# Side-chain swaps in a minibinder against dTTP/UTP pyrophosphatase

The target was a bacterial dTTP/UTP pyrophosphatase.

Target sequence: MILASKSPRRKALLEELKWEFLVVEANIDEDRPAHLVKKEHAEYLSIKKAAAILIDSERDIVVAADTVVYLGESHLGKPENLPEARTMLNSLSGKRHEVITGVTMRTLRRTITFSCVTEVQFAILSKDDIETYIEEYNPYDKAGSYGIQELITPDGERIGPLKIDKVVGSYTNVMGLPINELQGEMKGFSIPK

Starting binder sequence: MKYWSKFYVGGQNYTLEVDEEEVEIYNKDEDRFKEIAAEALKAFFGPDVDFKSISNISFEEIQ

A model of the two together, with the target as the first chain:
């Protein structure tokens, strides 16, 4: 199995499944057709990442993922600087947004893709809490300018300065890989090793 | 010519790469196409899927 991602979070999540895998970086141009939004955006990029990995054995399976954040119809990427991170977090304050991960599995013979959506709702965030979060956690590598693992536990316990009021869906999907869905919680199926 | 086939099963939407012959199979016998989709899911995930539970099948040409 080949994980087509350099994300430490995706690697750690896949390791929890006890899968044996190699990490291969998929360097792709992340441009997309403008009409591809939300699920289609994430799925498109995950397909593109999987397709960039060279495989030559019928036993090779590539796993690729791409995670996007949407506030309504607006895509929130990774912030380039402090003002942009501040603006993103202010826009998310008191609102629901969607975190969407596309996952693609590819062999020499076939490609299959699915996506997973989690809704996250922030409480109204104070200016001081936003500044504290950005300064302490440096969220410039994260879509939407935040990491859920720094703010709330899977059990819903608050652990960070930005209060999350509600999470609907997979917690690990927000971290970047929906491991339960990838395990196929379809009645106890086995994950290839 | 290749297509993306979208379908729903087991609480999840999937998109599978198929060829023109497989689209023609669907047009003649939807259940036979569902068997092909179920075989693809098995190849990636391992467990058998009841092909009759596959629904909402559509196709889009890959550019």

Every structure and effect on binding described here was predicted by computer rather than measured.

## P47L

The first variant carried P47L in a binder loop, and the predicted effect was strongly positive. Proline had rested against target F189, whereas leucine found no lasting partner. Elsewhere, binder L41 eased away from target I112, and the side chain of binder E17 gained a hydrogen bond to the backbone of target T111. The benefit may therefore have been indirect, with a less rigid loop letting the binder settle differently. This variant became the best design so far.

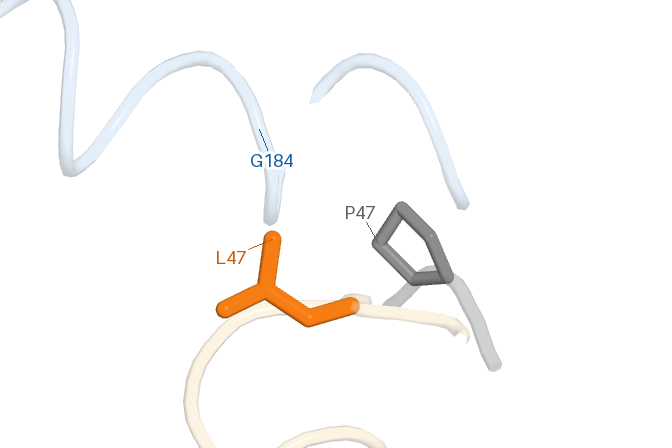
P47L near target G184, with the old binder laid onto the new pose, the old side chain in gray, the new one in orange and the target in blue. The close-ups each come from a single predicted structure, whose polar contacts are dashed; only those that persist from model to model count as bonds in the text.

## A37L

The swap A37L, in the binder's second helix, was expected to hurt. Neither alanine nor the larger leucine made sustained contact with the target, so the contacts did not explain the loss. Alanine was retained.

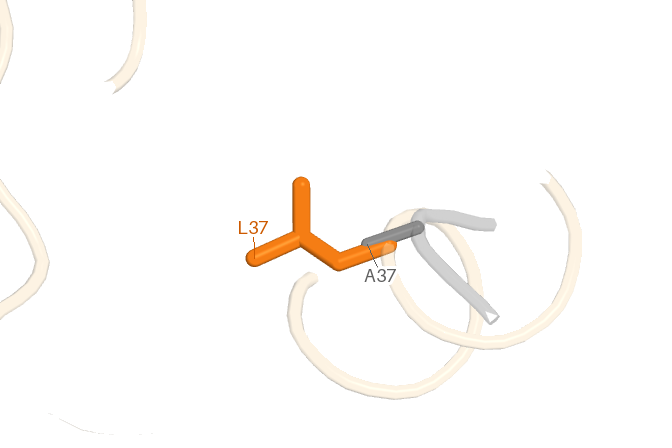
A37L, with no target residue close enough to be drawn.

## G46W

For G46W, in the loop after that helix, the predicted effect was negative. Glycine had only grazed target G184, E185 and G188. Tryptophan lay against target W19, but the binder shifted and its F45 lost contact with target E185. The bulky ring probably could not be accommodated without disturbing its neighbours, and the swap was dropped.

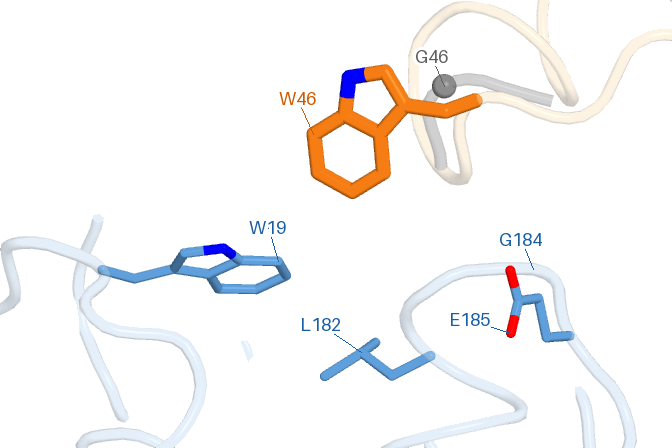
G46W with target W19, L182, G184 and E185.

## E17I

On the binder's second strand, E17I was expected to hurt badly. Glutamate had used its backbone to hydrogen-bond with target R110 and T111, while its side chain lay against T111 and bonded to that residue's backbone. With isoleucine, the binder could not be placed reliably on the target. A hydrocarbon side chain cannot accept a hydrogen bond, which may account for part of the loss. E17 stayed.

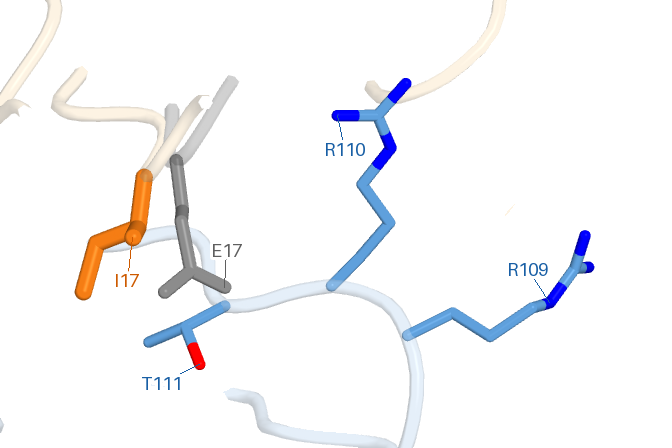
E17I beside target R109, R110 and T111.

## Y14F, L16Y and E17L

Combining Y14F, L16Y and E17L along the same strand had a strongly negative predicted effect. Binder Y14 had contacted target I112 and F114, L16 had lain against target R110 and I112, and E17 had bonded to target R110 and T111. No dependable arrangement of the complex emerged. Removing the glutamate again was a plausible cause, but its share could not be separated from that of the other swaps. None was kept.

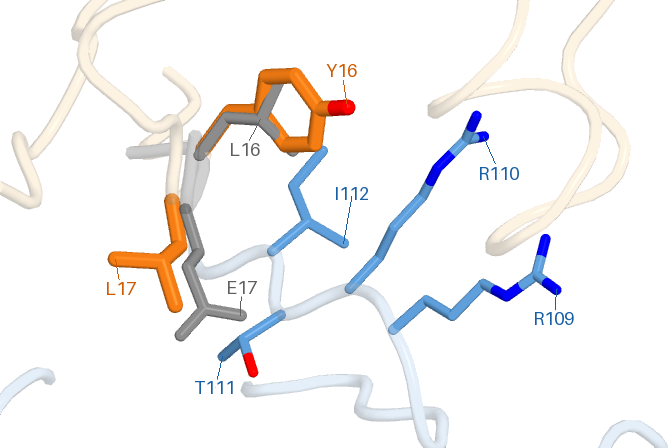
E17L and L16Y with target R109, R110, T111 and I112.

## L16F, I36V and F44L

A variant with L16F on the second strand and I36V and F44L on the second helix was expected to hurt greatly. Binder F44 had nestled among target M105, T107, R110 and I112, sharing R110 and I112 with binder L16, while I36 had only brushed target R110. The variant's position on the target was uncertain. Exchanging the aromatic and aliphatic side chains may have spoiled their joint fit, although no swap was tested alone. The best design so far was unchanged.

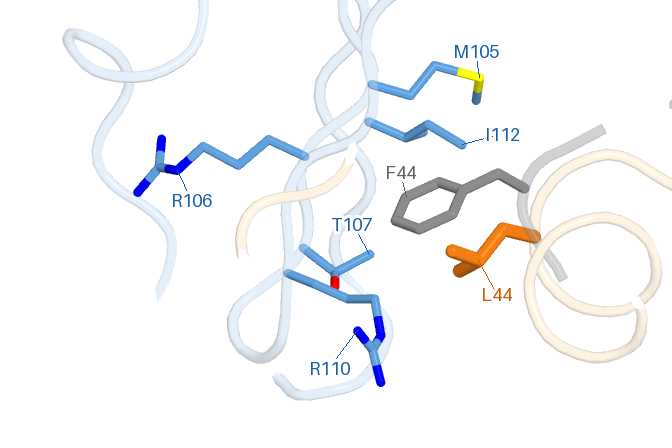
F44L laid onto the earlier design's pose, with target M105, R106, T107, R110 and I112.

## W4F

The predicted effect of W4F, on the binder's first strand, was strongly negative. Tryptophan had spanned target I47 and T111, but phenylalanine reached only I47. Binder E17 also lost its side-chain hydrogen bond to the T111 backbone. The larger indole ring apparently both covered this surface and supported the nearby polar contact, and W4 was retained.

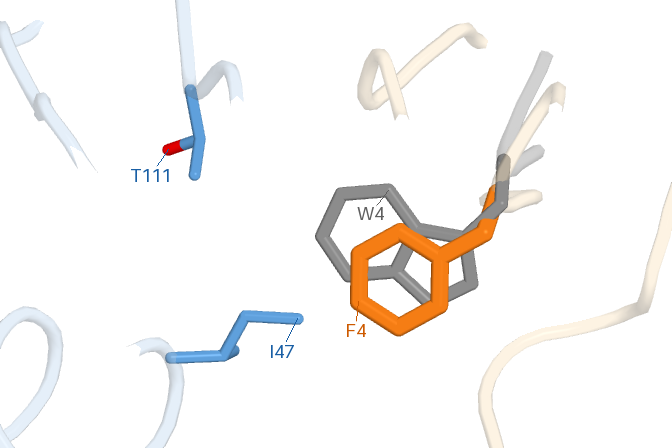
W4F with target I47 and T111.

## T15A

T15A, in the middle of the second strand, was expected to hurt severely. Threonine had paired with target T113 through a hydrogen bond between their backbones, and the alanine variant yielded no trustworthy placement. Alanine can make the same bond, so that contact alone did not explain the result. Branched threonine favors strand geometry more than alanine does, and may have held the backbone ready for pairing. The swap was discarded.

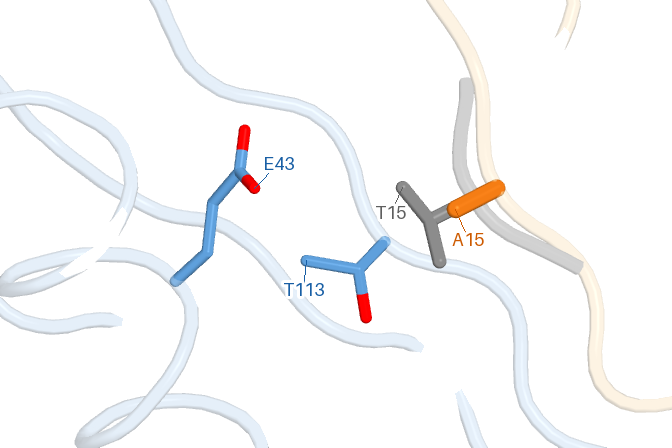
T15A laid onto the earlier design's pose, with target E43 and T113.

## L41V

Shortening a side chain on the second helix with L41V had a negative predicted effect. Both leucine and valine only skimmed target I112, and binder F45 even gained a contact with target L182. The cost may instead have arisen within the binder, since valine suits helices less well than leucine. L41 remained.

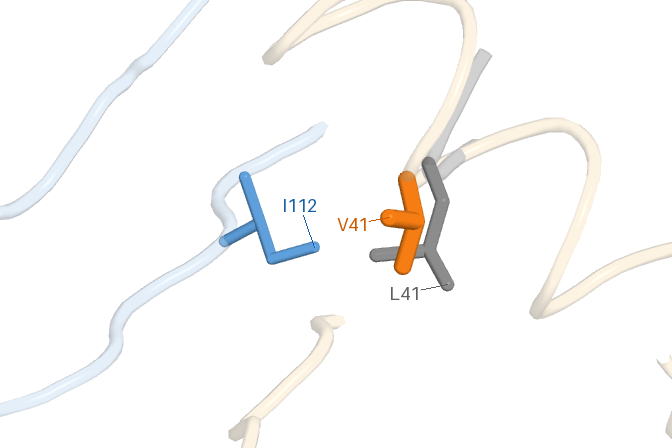
L41V beside target I112.

## Q12R

Q12R, on the second strand, was expected to help. Glutamine had rested on target F114. Arginine preserved that contact while adding a hydrogen bond to the backbone of target S115 and a salt bridge with target E181. Its long stem and charged tip seemed to suit a site where an aromatic ring adjoined polar partners. Although binder Y14 lost contact with target I112, the variant became the best design so far, carrying Q12R alongside P47L.

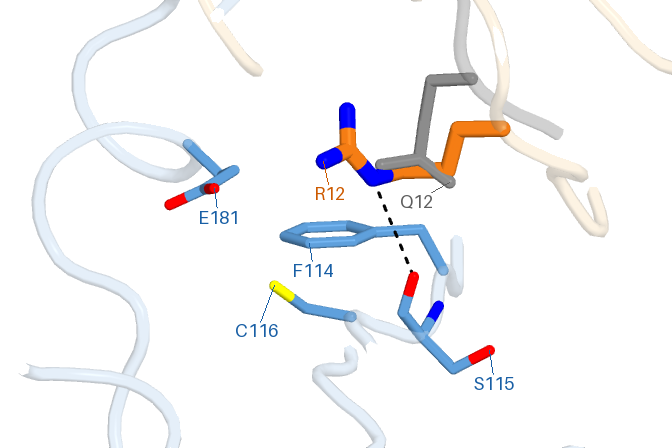
Q12R with target F114, S115, C116 and E181.

## R12L, F44I and F45T

When R12L on the strand was combined with F44I and F45T on the second helix, the predicted effect was strongly negative. Binder F45 had lain against target M105, I112 and F114 and formed a backbone hydrogen bond with target G184, while F44 covered the adjoining surface. No reliable complex was obtained. Losing both rings and the arginine's polar contacts probably stripped away too much of the interface, though the blame could not be divided. The variant was set aside.

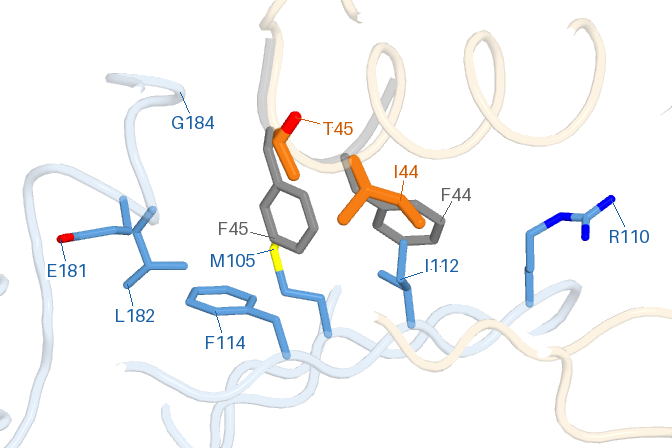
F45T and F44I laid onto the earlier design's pose, with target M105, R110, I112, F114, E181, L182 and G184.

## M1K, K28E and D48N

Together, M1K at the binder's amino terminus, K28E in its first helix and D48N in a loop were expected to help. None of these positions held a persistent target contact before or after. A change in charge distribution or in the binder's own fold might have contributed, but no single swap could be credited. All three were carried into the best design so far.

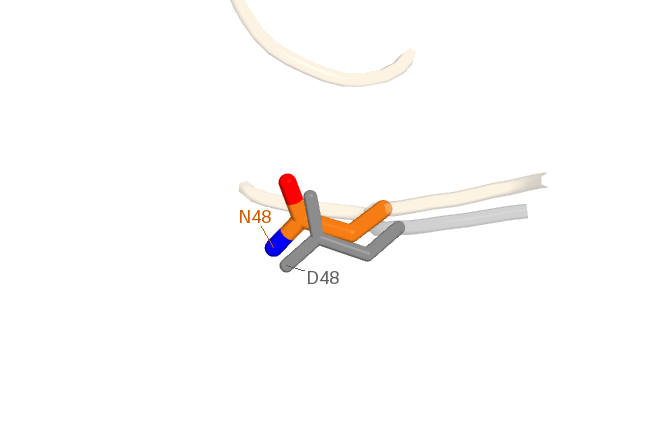
D48N, with no target residue near enough to be shown.

## R12F

Back on the second strand, R12F had a strongly negative predicted effect. In the best design so far, arginine still touched target F114 and bonded to the backbone of target S115, although its salt bridge was no longer evident. The phenylalanine variant could not be positioned with confidence. A ring might seem a natural partner for F114, but it lacks the flexibility and polar tip of both glutamine and arginine, which this site appeared to prefer. R12 was kept.

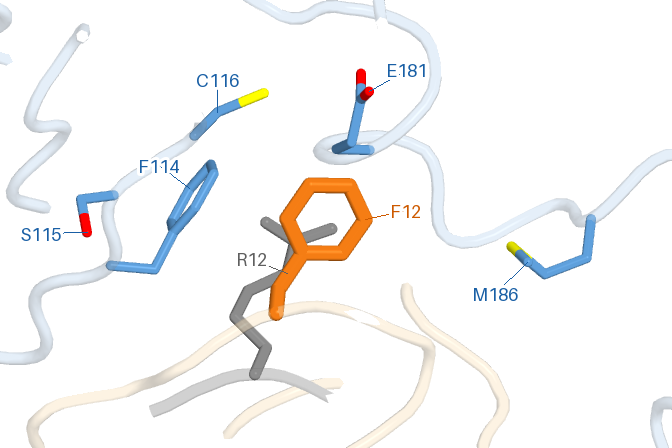
R12F with target F114, S115, C116, E181 and M186.

## G10Y, L16T and F44M

The combination of G10Y in a loop, L16T on the second strand and F44M on the second helix was expected to hurt considerably. Binder G10 had made only glancing contact with target M186, while L16 and F44 had jointly covered target R110 and I112. How the variant would sit was unresolved. Poorer nonpolar packing around I112 was one possible cause, and loss of glycine's flexibility was another. None of the swaps was adopted.

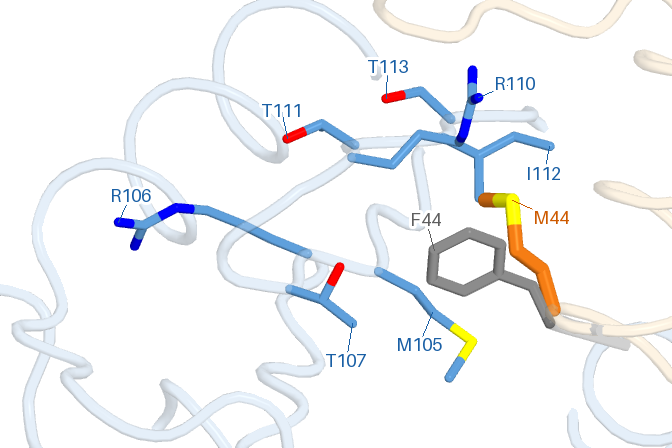
F44M laid onto the earlier design's pose, with target residues including M105, T107, R110 and I112.

## E17H

For E17H on the second strand, the predicted effect was strongly negative. Histidine preserved the backbone hydrogen bonds to target R110 and T111 and still leaned on T111. However, the side-chain bond to the T111 backbone disappeared, and binder L16 lost contact with target R110. Taken with E17I, this suggested that strand pairing alone was insufficient and that glutamate's reach and acceptor geometry mattered. The swap was rejected.

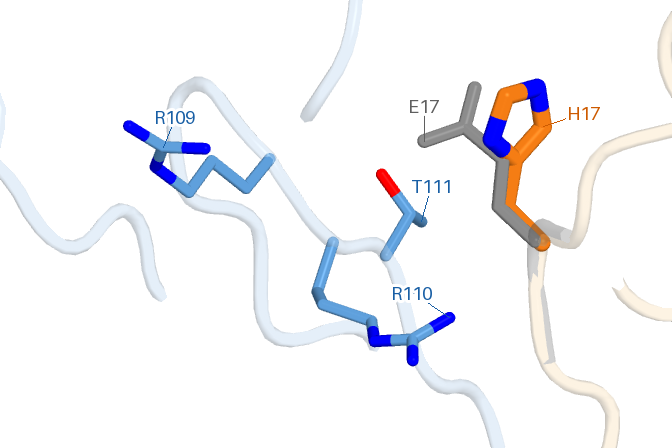
E17H beside target R109, R110 and T111.

## The final design: M1K, Q12R, K28E, P47L and D48N

The best design overall carried these five swaps. Their combined predicted effect relative to the start was strongly positive, and the interface was modelled with confidence.

Final binder sequence: KKYWSKFYVGGRNYTLEVDEEEVEIYNEDEDRFKEIAAEALKAFFGLNVDFKSISNISFEEIQ

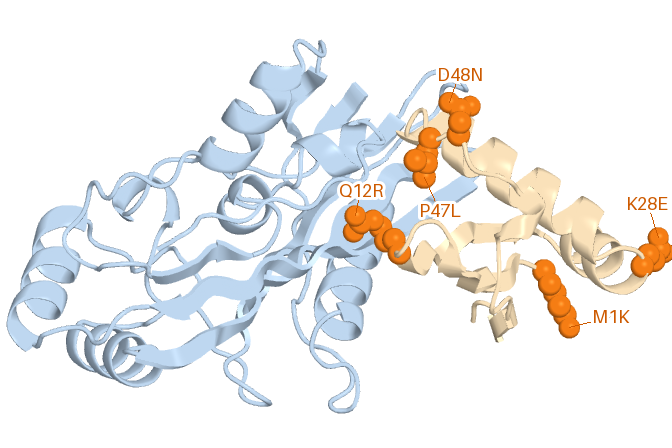
The whole final complex, with the target in pale blue, the binder in pale orange and the side chains that differ from the start as orange spheres.

## What this target wanted from a binder

The predictions favored a binder strand paired with target T111 and T113. Along it, they preferred threonine at position 15, glutamate at 17 to bond with the T111 backbone, and arginine at 12 to lie on target F114 and reach the S115 backbone. Tryptophan at binder position 4 bridged target I47 and T111.

Large hydrophobic side chains completed the modelled interface, with binder Y14, L16, F44 and F45 covering the patch around target M105, I112 and F114. These were changed only in combinations, so their individual requirements remained uncertain. Binder E22, never varied, formed a salt bridge with target R110. Leucine was favored over proline at binder position 47, where it finally rested against target G184 and M186.

The predictions disfavored nonpolar replacements at binder positions 12 and 17, histidine at 17, smaller side chains at 4, 15 and 41, and added bulk at 37 and 46. Overall, they favored extending the interface while leaving its strand hydrogen bonds and aromatic packing intact.